Designing a nanobody against glycerate kinase

The binder covers a patch of glycerate kinase from Mycobacterium sp. Root135 that runs from a loop bearing leucine and arginine, across a strand with an exposed tyrosine, to an alanine-containing helix.

Target sequence: MGCTEIVLALGGSVSTDGGAGMLHALGAMLHSLRGRPLTLGINAIGNAAYLDLAGLDPRVANTTFTVVADVTNPLLGPYGAATAFGPSKGATHAQVVILERRLRGWSELVNAATGTDMTLTPGAGAAGGTGFAAMAVLGANFRHLVTPANPIVLDNP

Starting nanobody (VHH): QVQLQESGGGLVQAGGSLRLSCAASGSFERIYVMGWYRQAPGKEREFVATIARSGRTDYADSVKGRFTISRDNAKNTVYLQMNSLKPEDTAVYYCAVIASLPDGGYSPGEYWGQGTQVTVSS

The two are predicted to dock like this:
């Protein structure tokens, strides 16, 4: 039998997809307005009408997920995944606007499928929004990894 | 359980207009997509139009520009405004929804109405 506890150590190398890739790998499925399953890709969220969670790996229900991240940013807004972290990943201003819109559309699909809204939850913006998907869909607990402040910086004015 | 009640069908002359309505009632948590399909005698049921909760729409090419789908999320009702009707539009029109039930853990299911006849005479 597999592990009953999984720790998601989220870093900055994850694409800014709001955790859609992770959920798809676990069996979640986006469907079009005509009910067709969508292949996951850059346009899937924009073309999707709903998220079907019935296909999630049944072991998810018996697994405790913990997200460990060094940021507490929300998914959306001026401190969200796209705006706060997009430029450091090479995104232009125009690309940040596109990413924010995609994340908002994604969050609406997830919120509808789960009946919750985790977009403002601390850590939802971690790892391109993977924190959001883990908390909203997998029921993950969030653990903020706080690195001690460097005292030399504080003592060197 | 979701119950769908279509209304607004009937007989109309070519070039005329009809407005179909479909009200969803019963036990549901959320209606994701509402839409219309139709079946003419001797033909397979075909897609007409759908609308998401967000208001985003899709139409079959054969009705684009003539039919307009809309929904009222507060009333859980979908409408199909059918203009410039042609004899080829004659069919039984079915309301369909994709919805989740409270006891289904938000898993979507597909639900259908009993249909309403639209007849377009020349």
């Amino acid at each position: 039998m597999g592990c009953t506890e999984i720790v998601l150590a989220l870093g900055g190398s994850v694409s800014t997809d709001g955790g859609a890739g992770m959920l798809h790998a676990l069996g979640a499925m986006l469907h079009s307005l005509r009910g067709r399953p969508l292949t996951l890709g850059i346009n899937a969220i924009g073309n999707a009408a709903y998220l079907d969670l019935a296909g999630l790996d049944p072991r998810v229900a018996n697994t405790t997920f913990t997200v460990v991240a060094d940021v507490t940013n929300p998914l959306l807004g001026p401190y969200g995944a796209a705006t706060a972290f997009g430029p450091s990943k090479g995104a232009t201003h125009a690309q940040v606007v596109i990413l924010e819109r995609r994340l908002r559309g994604w969050s609406e699909l997830v919120n509808a499928a789960t009946g919750t809204d985790m977009t403002l939850t601390p850590g939802a913006g971690a790892a391109g929004g993977t924190g959001f998907a883990a908390m909203a869909v997998l029921g993950a607990n969030f653990r903020h990894l706080v690195t001690p402040a460097n005292p030399i910086v504080l003592d060197n004015p | 359980q979701v119950q769908l009640q279509e209304s607004g069908g009937g007989l109309v002359q070519a070039g005329g207009s009809l407005r179909l309505s479909c009200a969803a009632s019963g036990s549901f948590e959320r209606i994701y997509v509402m839409g219309w399909y139709r079946q003419a005698p001797g033909k397979e049921r075909e897609f007409v139009a759908t609308i998401a909760r967000s208001g985003r729409t899709d139409y079959a090419d054969s009705v684009k520009g003539r039919f307009t789908i809309s929904r009222d999320n507060a009333k859980n009702t979908v409408y199909l405004q059918m203009n410039s009707l042609k004899p080829e539009d004659t069919a039984v029109y079915y309301c369909a929804v994709i919805a989740s039930l409270p006891d289904g853990g938000y898993s979507p299911g597909e639900y259908w109405g009993q249909g309403t006849q639209v007849t377009v005479s020349s």

All structures and outcomes here are computed predictions, with no experiments behind them. Numbering is sequential along each chain and follows no antibody scheme. Residues belong to the binder unless marked as the target's. Each variant is built on and compared with the reference, the best design so far.

1. Do D58P and P108Y improve, impair or maintain binding? Prediction: they likely impair it greatly. In the reference, D58 in CDR2 lies against target L33 and forms a salt bridge with target R34, while P108 in CDR3 rests on target Y50 and D52. The variant cannot be placed reliably. Losing the charge or crowding the strand with tyrosine could each be responsible.

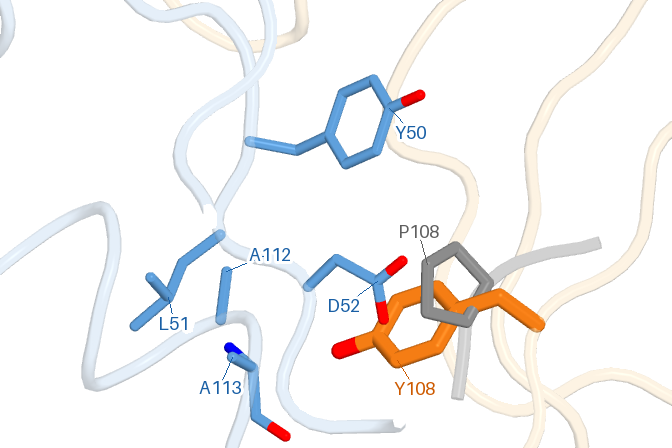
P108Y overlaid on the reference pose near target Y50 and D52, with the old side chain gray, the new one orange and target residues blue. Only one of the repeated predictions is pictured each time, with dashes for its possible hydrogen bonds; the description keeps to bonds found in a majority of the models.

2. Do V33A and Y106E hurt or help binding? Prediction: they hurt. V33 in CDR1 touches target Y50, and Y106 in CDR3 touches target A113. The variant's position is uncertain, but both substitutions remove nonpolar surface that probably supports these contacts.

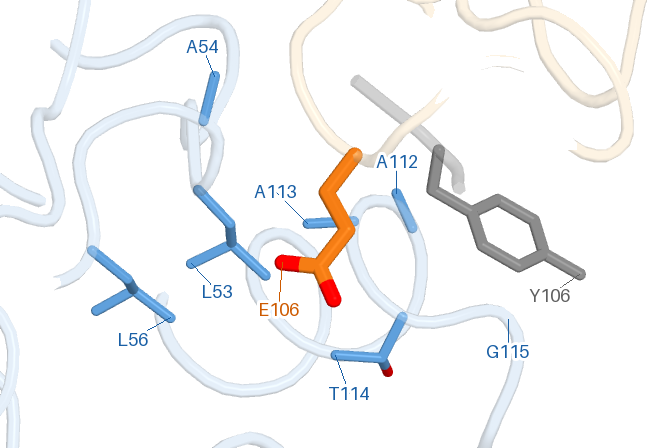
Y106E overlaid on the reference pose near target L53, A113 and T114.

3. How does binding shift, if at all, with Y32E and T50S? Prediction: it shifts downward. Y32 in CDR1 lies against target Y50 and A112, while T50 in CDR2 touches target L33 and hydrogen-bonds to its backbone. No dependable binding mode emerges. Glutamate replaces a ring with a charge, and serine keeps the hydroxyl but loses a methyl, so either could loosen the fit.

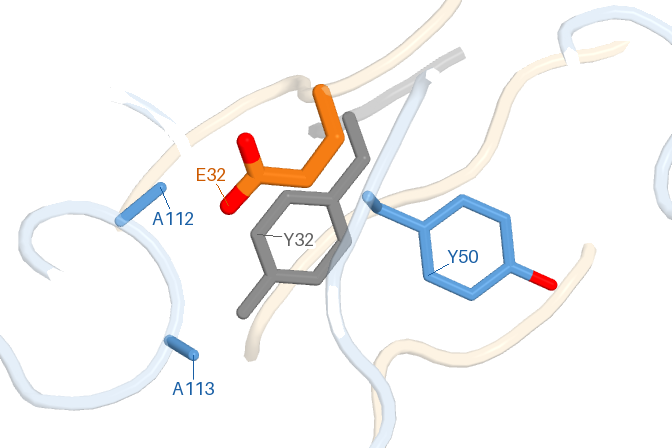
Y32E beside target Y50, A112 and A113.

4. Is binding gained or reduced with R30Y and S107N? Prediction: gained, by a wide margin. In CDR1, Y30 keeps arginine's contact with target A112 but gives up the hydrogen bond to its backbone. In CDR3, N107 settles against target A54, which serine only grazed. Either a ring on the helix or a fuller fit at the loop may explain the gain. This variant becomes the reference.

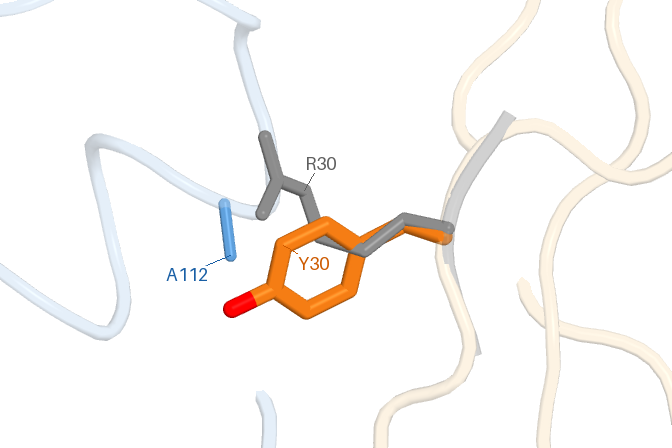
R30Y beside target A112.

5. Any binding penalty from Y32Q and P108I? Prediction: yes, a large one. Both original residues lean on target Y50, with Y32 also reaching target A112 and P108 target D52. The variant has no trustworthy placement. Aromatic and proline rings often sit well against tyrosine, a fit these replacements may lack.

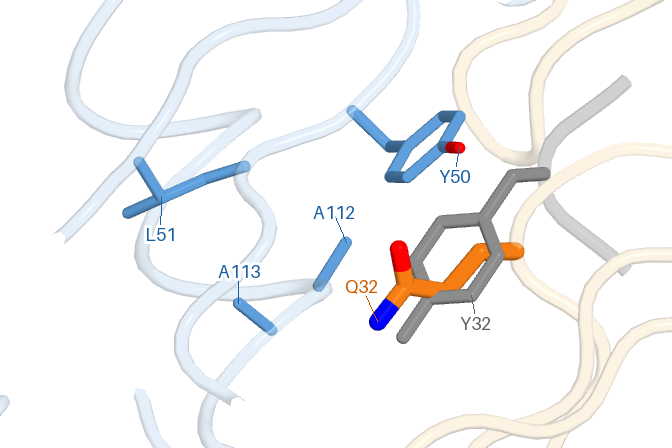
Y32Q beside target Y50 and A112.

6. Do R56S and P108V improve, impair or maintain binding? Prediction: they likely impair it severely. R56 in CDR2 lies along target L33 and N47 and hydrogen-bonds to the backbone of target N47 and A48. The new contacts are uncertain, but serine is probably too short for those bonds, and valine may disturb proline's seat on target Y50 and D52.

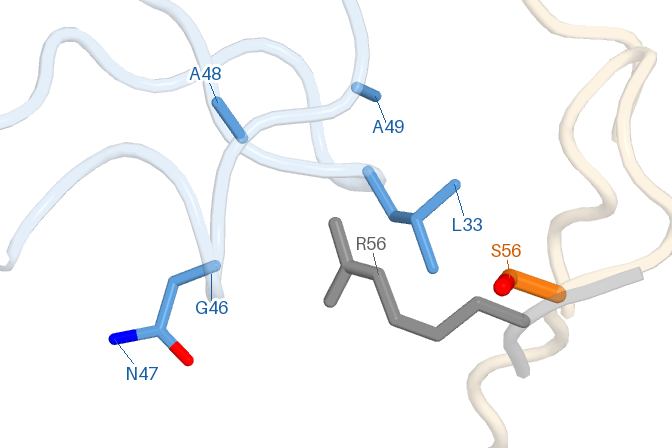
R56S beside target L33, N47 and A48.

7. Do T57I and D58W hurt or help binding? Prediction: they hurt badly. T57 only brushes target L33, whereas D58 contacts it and pairs with target R34. Losing the salt bridge is a plausible cause, though the variant gives no reliable complex and T57I may contribute.

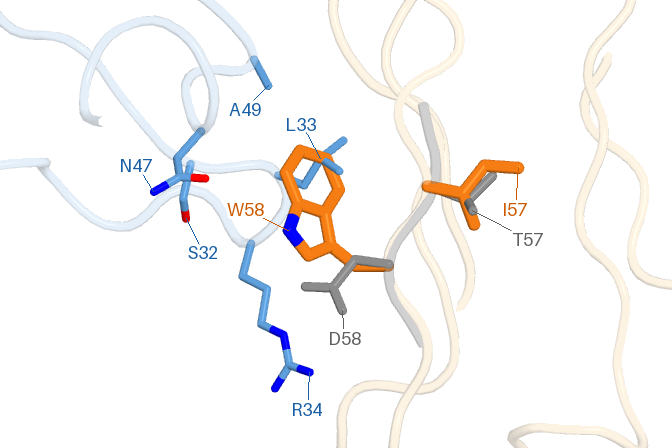
T57I and D58W overlaid on the reference pose near target L33 and R34.

8. How does binding shift, if at all, with Y59H and Y106V? Prediction: it shifts far downward. The backbone of Y59 in CDR2 hydrogen-bonds to target R34, which H59 scarcely reaches, suggesting a displaced chain. Y106 covers target A113, T114 and G115, while the smaller valine merely skims target L53 and A54. Either loss could matter.

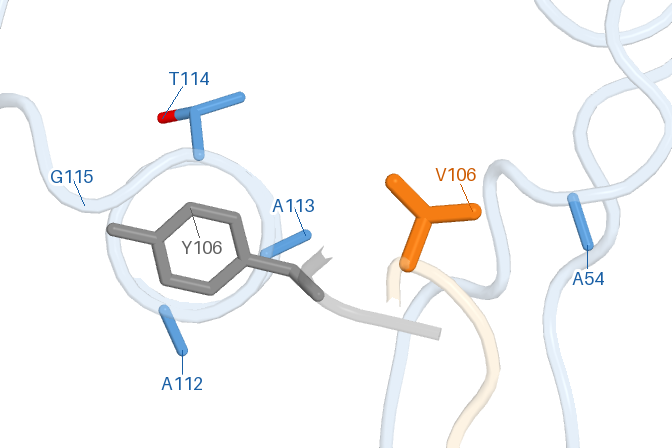
Y106V beside target A54, A113, T114 and G115.

9. Is binding gained or reduced with R56E and Y59P? Prediction: sharply reduced. The variant finds no convincing position. Glutamate's side chain cannot donate hydrogen bonds to the backbone of target N47 and A48 as arginine can. Proline lacks an amide hydrogen and restricts the chain, which may break the backbone bond from position 59 to target R34.

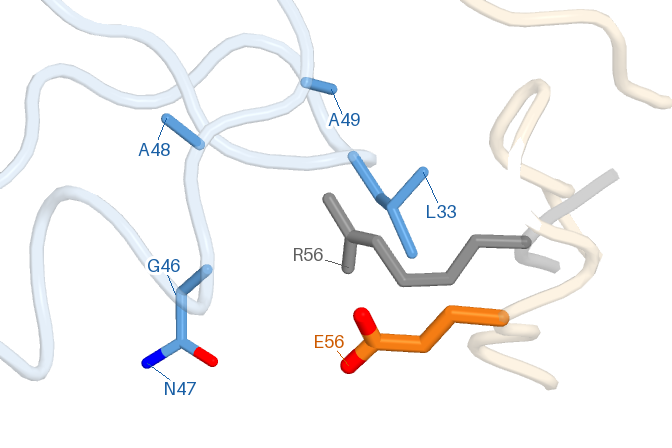
R56E beside target L33, N47 and A48.

10. Any binding penalty from S100R and P102A? Prediction: none; they bring a bonus. Neither original CDR3 residue has a lasting target contact, nor does A102, but R100 reaches the backbone of target A112 with a hydrogen bond. That may outweigh the contacts lost between V33 and target Y50 and between Y106 and target A113 and G115, although P102A could also act through loop shape. Both substitutions join the reference.

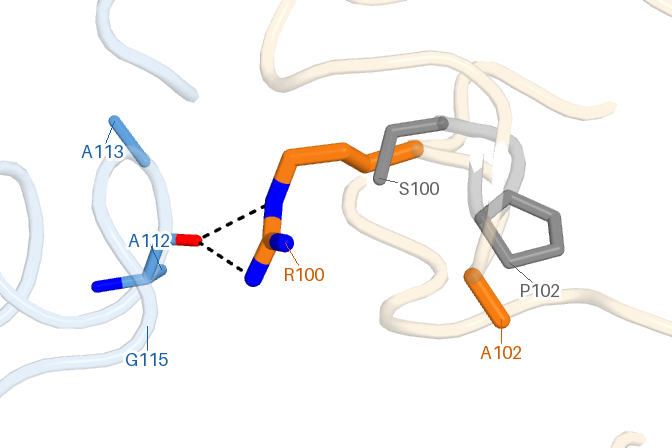
S100R and P102A with target A112, A113 and G115.

11. Do Y30W and P108H improve, impair or maintain binding? Prediction: they likely impair it greatly. W30 stays on target A112, bonds to its backbone and reaches target G115, while H108 keeps target D52 but loses target Y50. Elsewhere, V33 regains target Y50, and Y106 trades target T114 for target L53. Target R34 loses its packing against D58 and its bond to Y59. The losses apparently outweigh the additions.

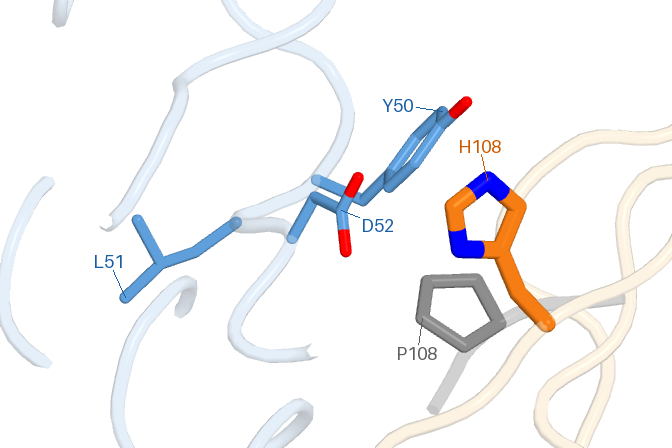
P108H beside target Y50, L51 and D52.

12. Do A52G and Y106W hurt or help binding? Prediction: they help. Position 52 in CDR2 only grazes target L33, before and after. Where Y106 rests on target T114, W106 also bonds to that residue's backbone and reaches target L53 and V137. V33 recovers target Y50 too. The larger indole plausibly suits this nonpolar patch, though glycine's share is unknown. Both substitutions are carried forward.

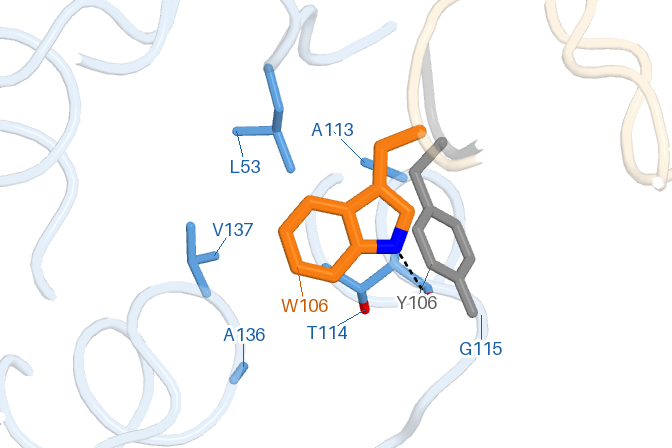
Y106W beside target L53, T114 and V137.

13. How does binding shift, if at all, with V33Q and T50I? Prediction: it shifts steeply downward. V33 sits against target L33 and Y50, where a longer, polar glutamine may fit poorly. Isoleucine lacks the hydroxyl that T50 offers the backbone of target L33. The variant's own contacts cannot be assigned confidently.

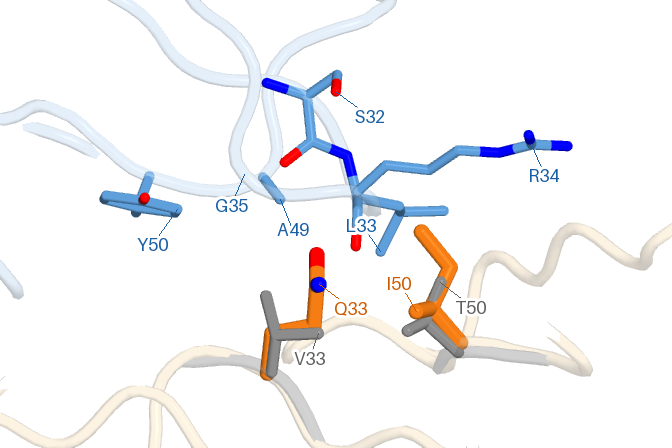
V33Q and T50I overlaid on the reference pose near target L33 and Y50.

14. Is binding gained or reduced with D58I and R100G? Prediction: much reduced. D58 pairs with target R34, and R100 now touches target A113 and bonds to the backbone of target A112 and A113. Removing both polar anchors may be why no credible complex forms.

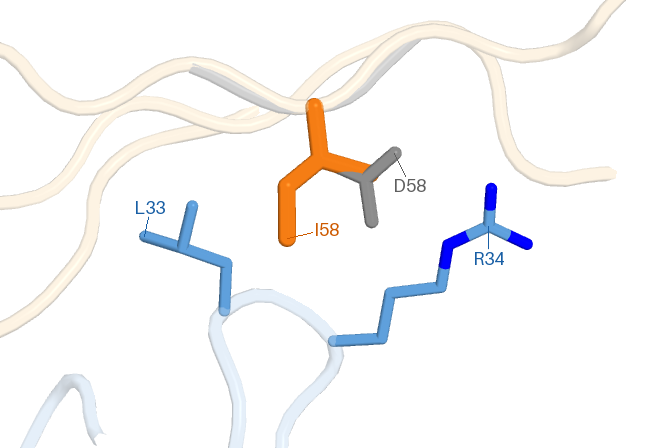
D58I overlaid on the reference pose near target L33 and R34.

15. Any binding penalty from Y30Q and D58W? Prediction: yes, a heavy one. Glutamine removes the ring on target A112, and tryptophan puts uncharged bulk where aspartate meets target L33 and R34. The placement is unresolved, with the missing salt bridge again a suspect.

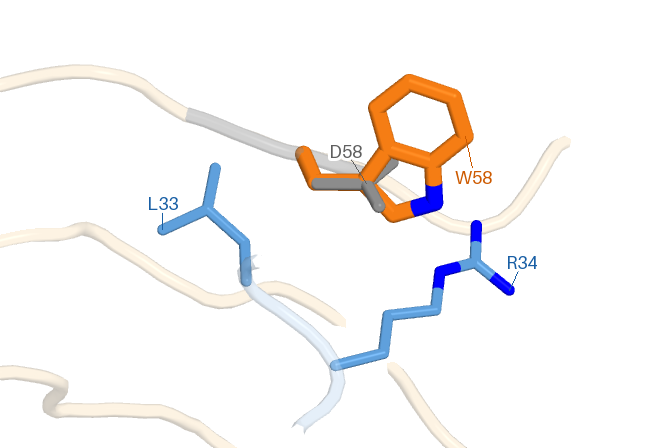
D58W overlaid on the reference pose near target L33 and R34.

The best design is variant 12, which carries R30Y, A52G, S100R, P102A, Y106W and S107N. Its interface is confidently modelled, and it is predicted to bind far better than the start.

Final sequence: QVQLQESGGGLVQAGGSLRLSCAASGSFEYIYVMGWYRQAPGKEREFVATIGRSGRTDYADSVKGRFTISRDNAKNTVYLQMNSLKPEDTAVYYCAVIARLADGGWNPGEYWGQGTQVTVSS

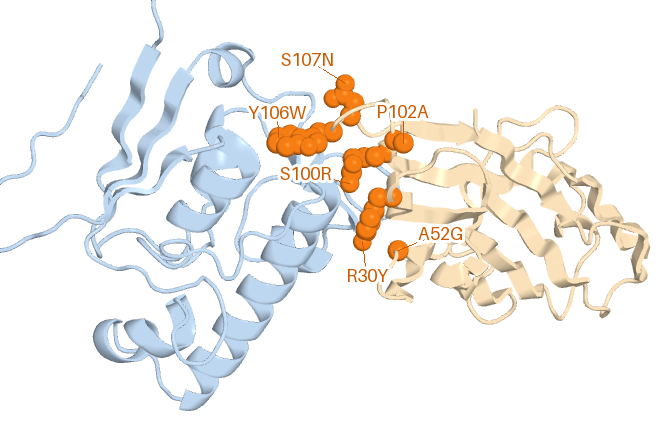
The final complex, with the target pale blue, the binder pale orange and side chains that differ from the start as orange spheres.

Around target L33 and R34, the predictions favor an acidic D58 for the salt bridge, a hydroxyl-bearing T50, an undisturbed backbone at Y59 and a long R56 donating hydrogen bonds to target N47 and A48. Around target Y50, they favor aromatic Y32, nonpolar V33 and compact P108. Framework F47 and CDR3 I98 also contact target R34 and Y50, respectively, but are never varied.

Near the helix at target A112 to T114, the favored design offers aromatic Y30, a long donor in R100 and a broad ring in W106, with N107 against target A54. The predictions argue against removing the charge at 58, shortening or reversing the charge of R56, replacing P108, or giving up the rings at 32 and 106. Because every substitution comes paired with another, each single-position preference remains an inference.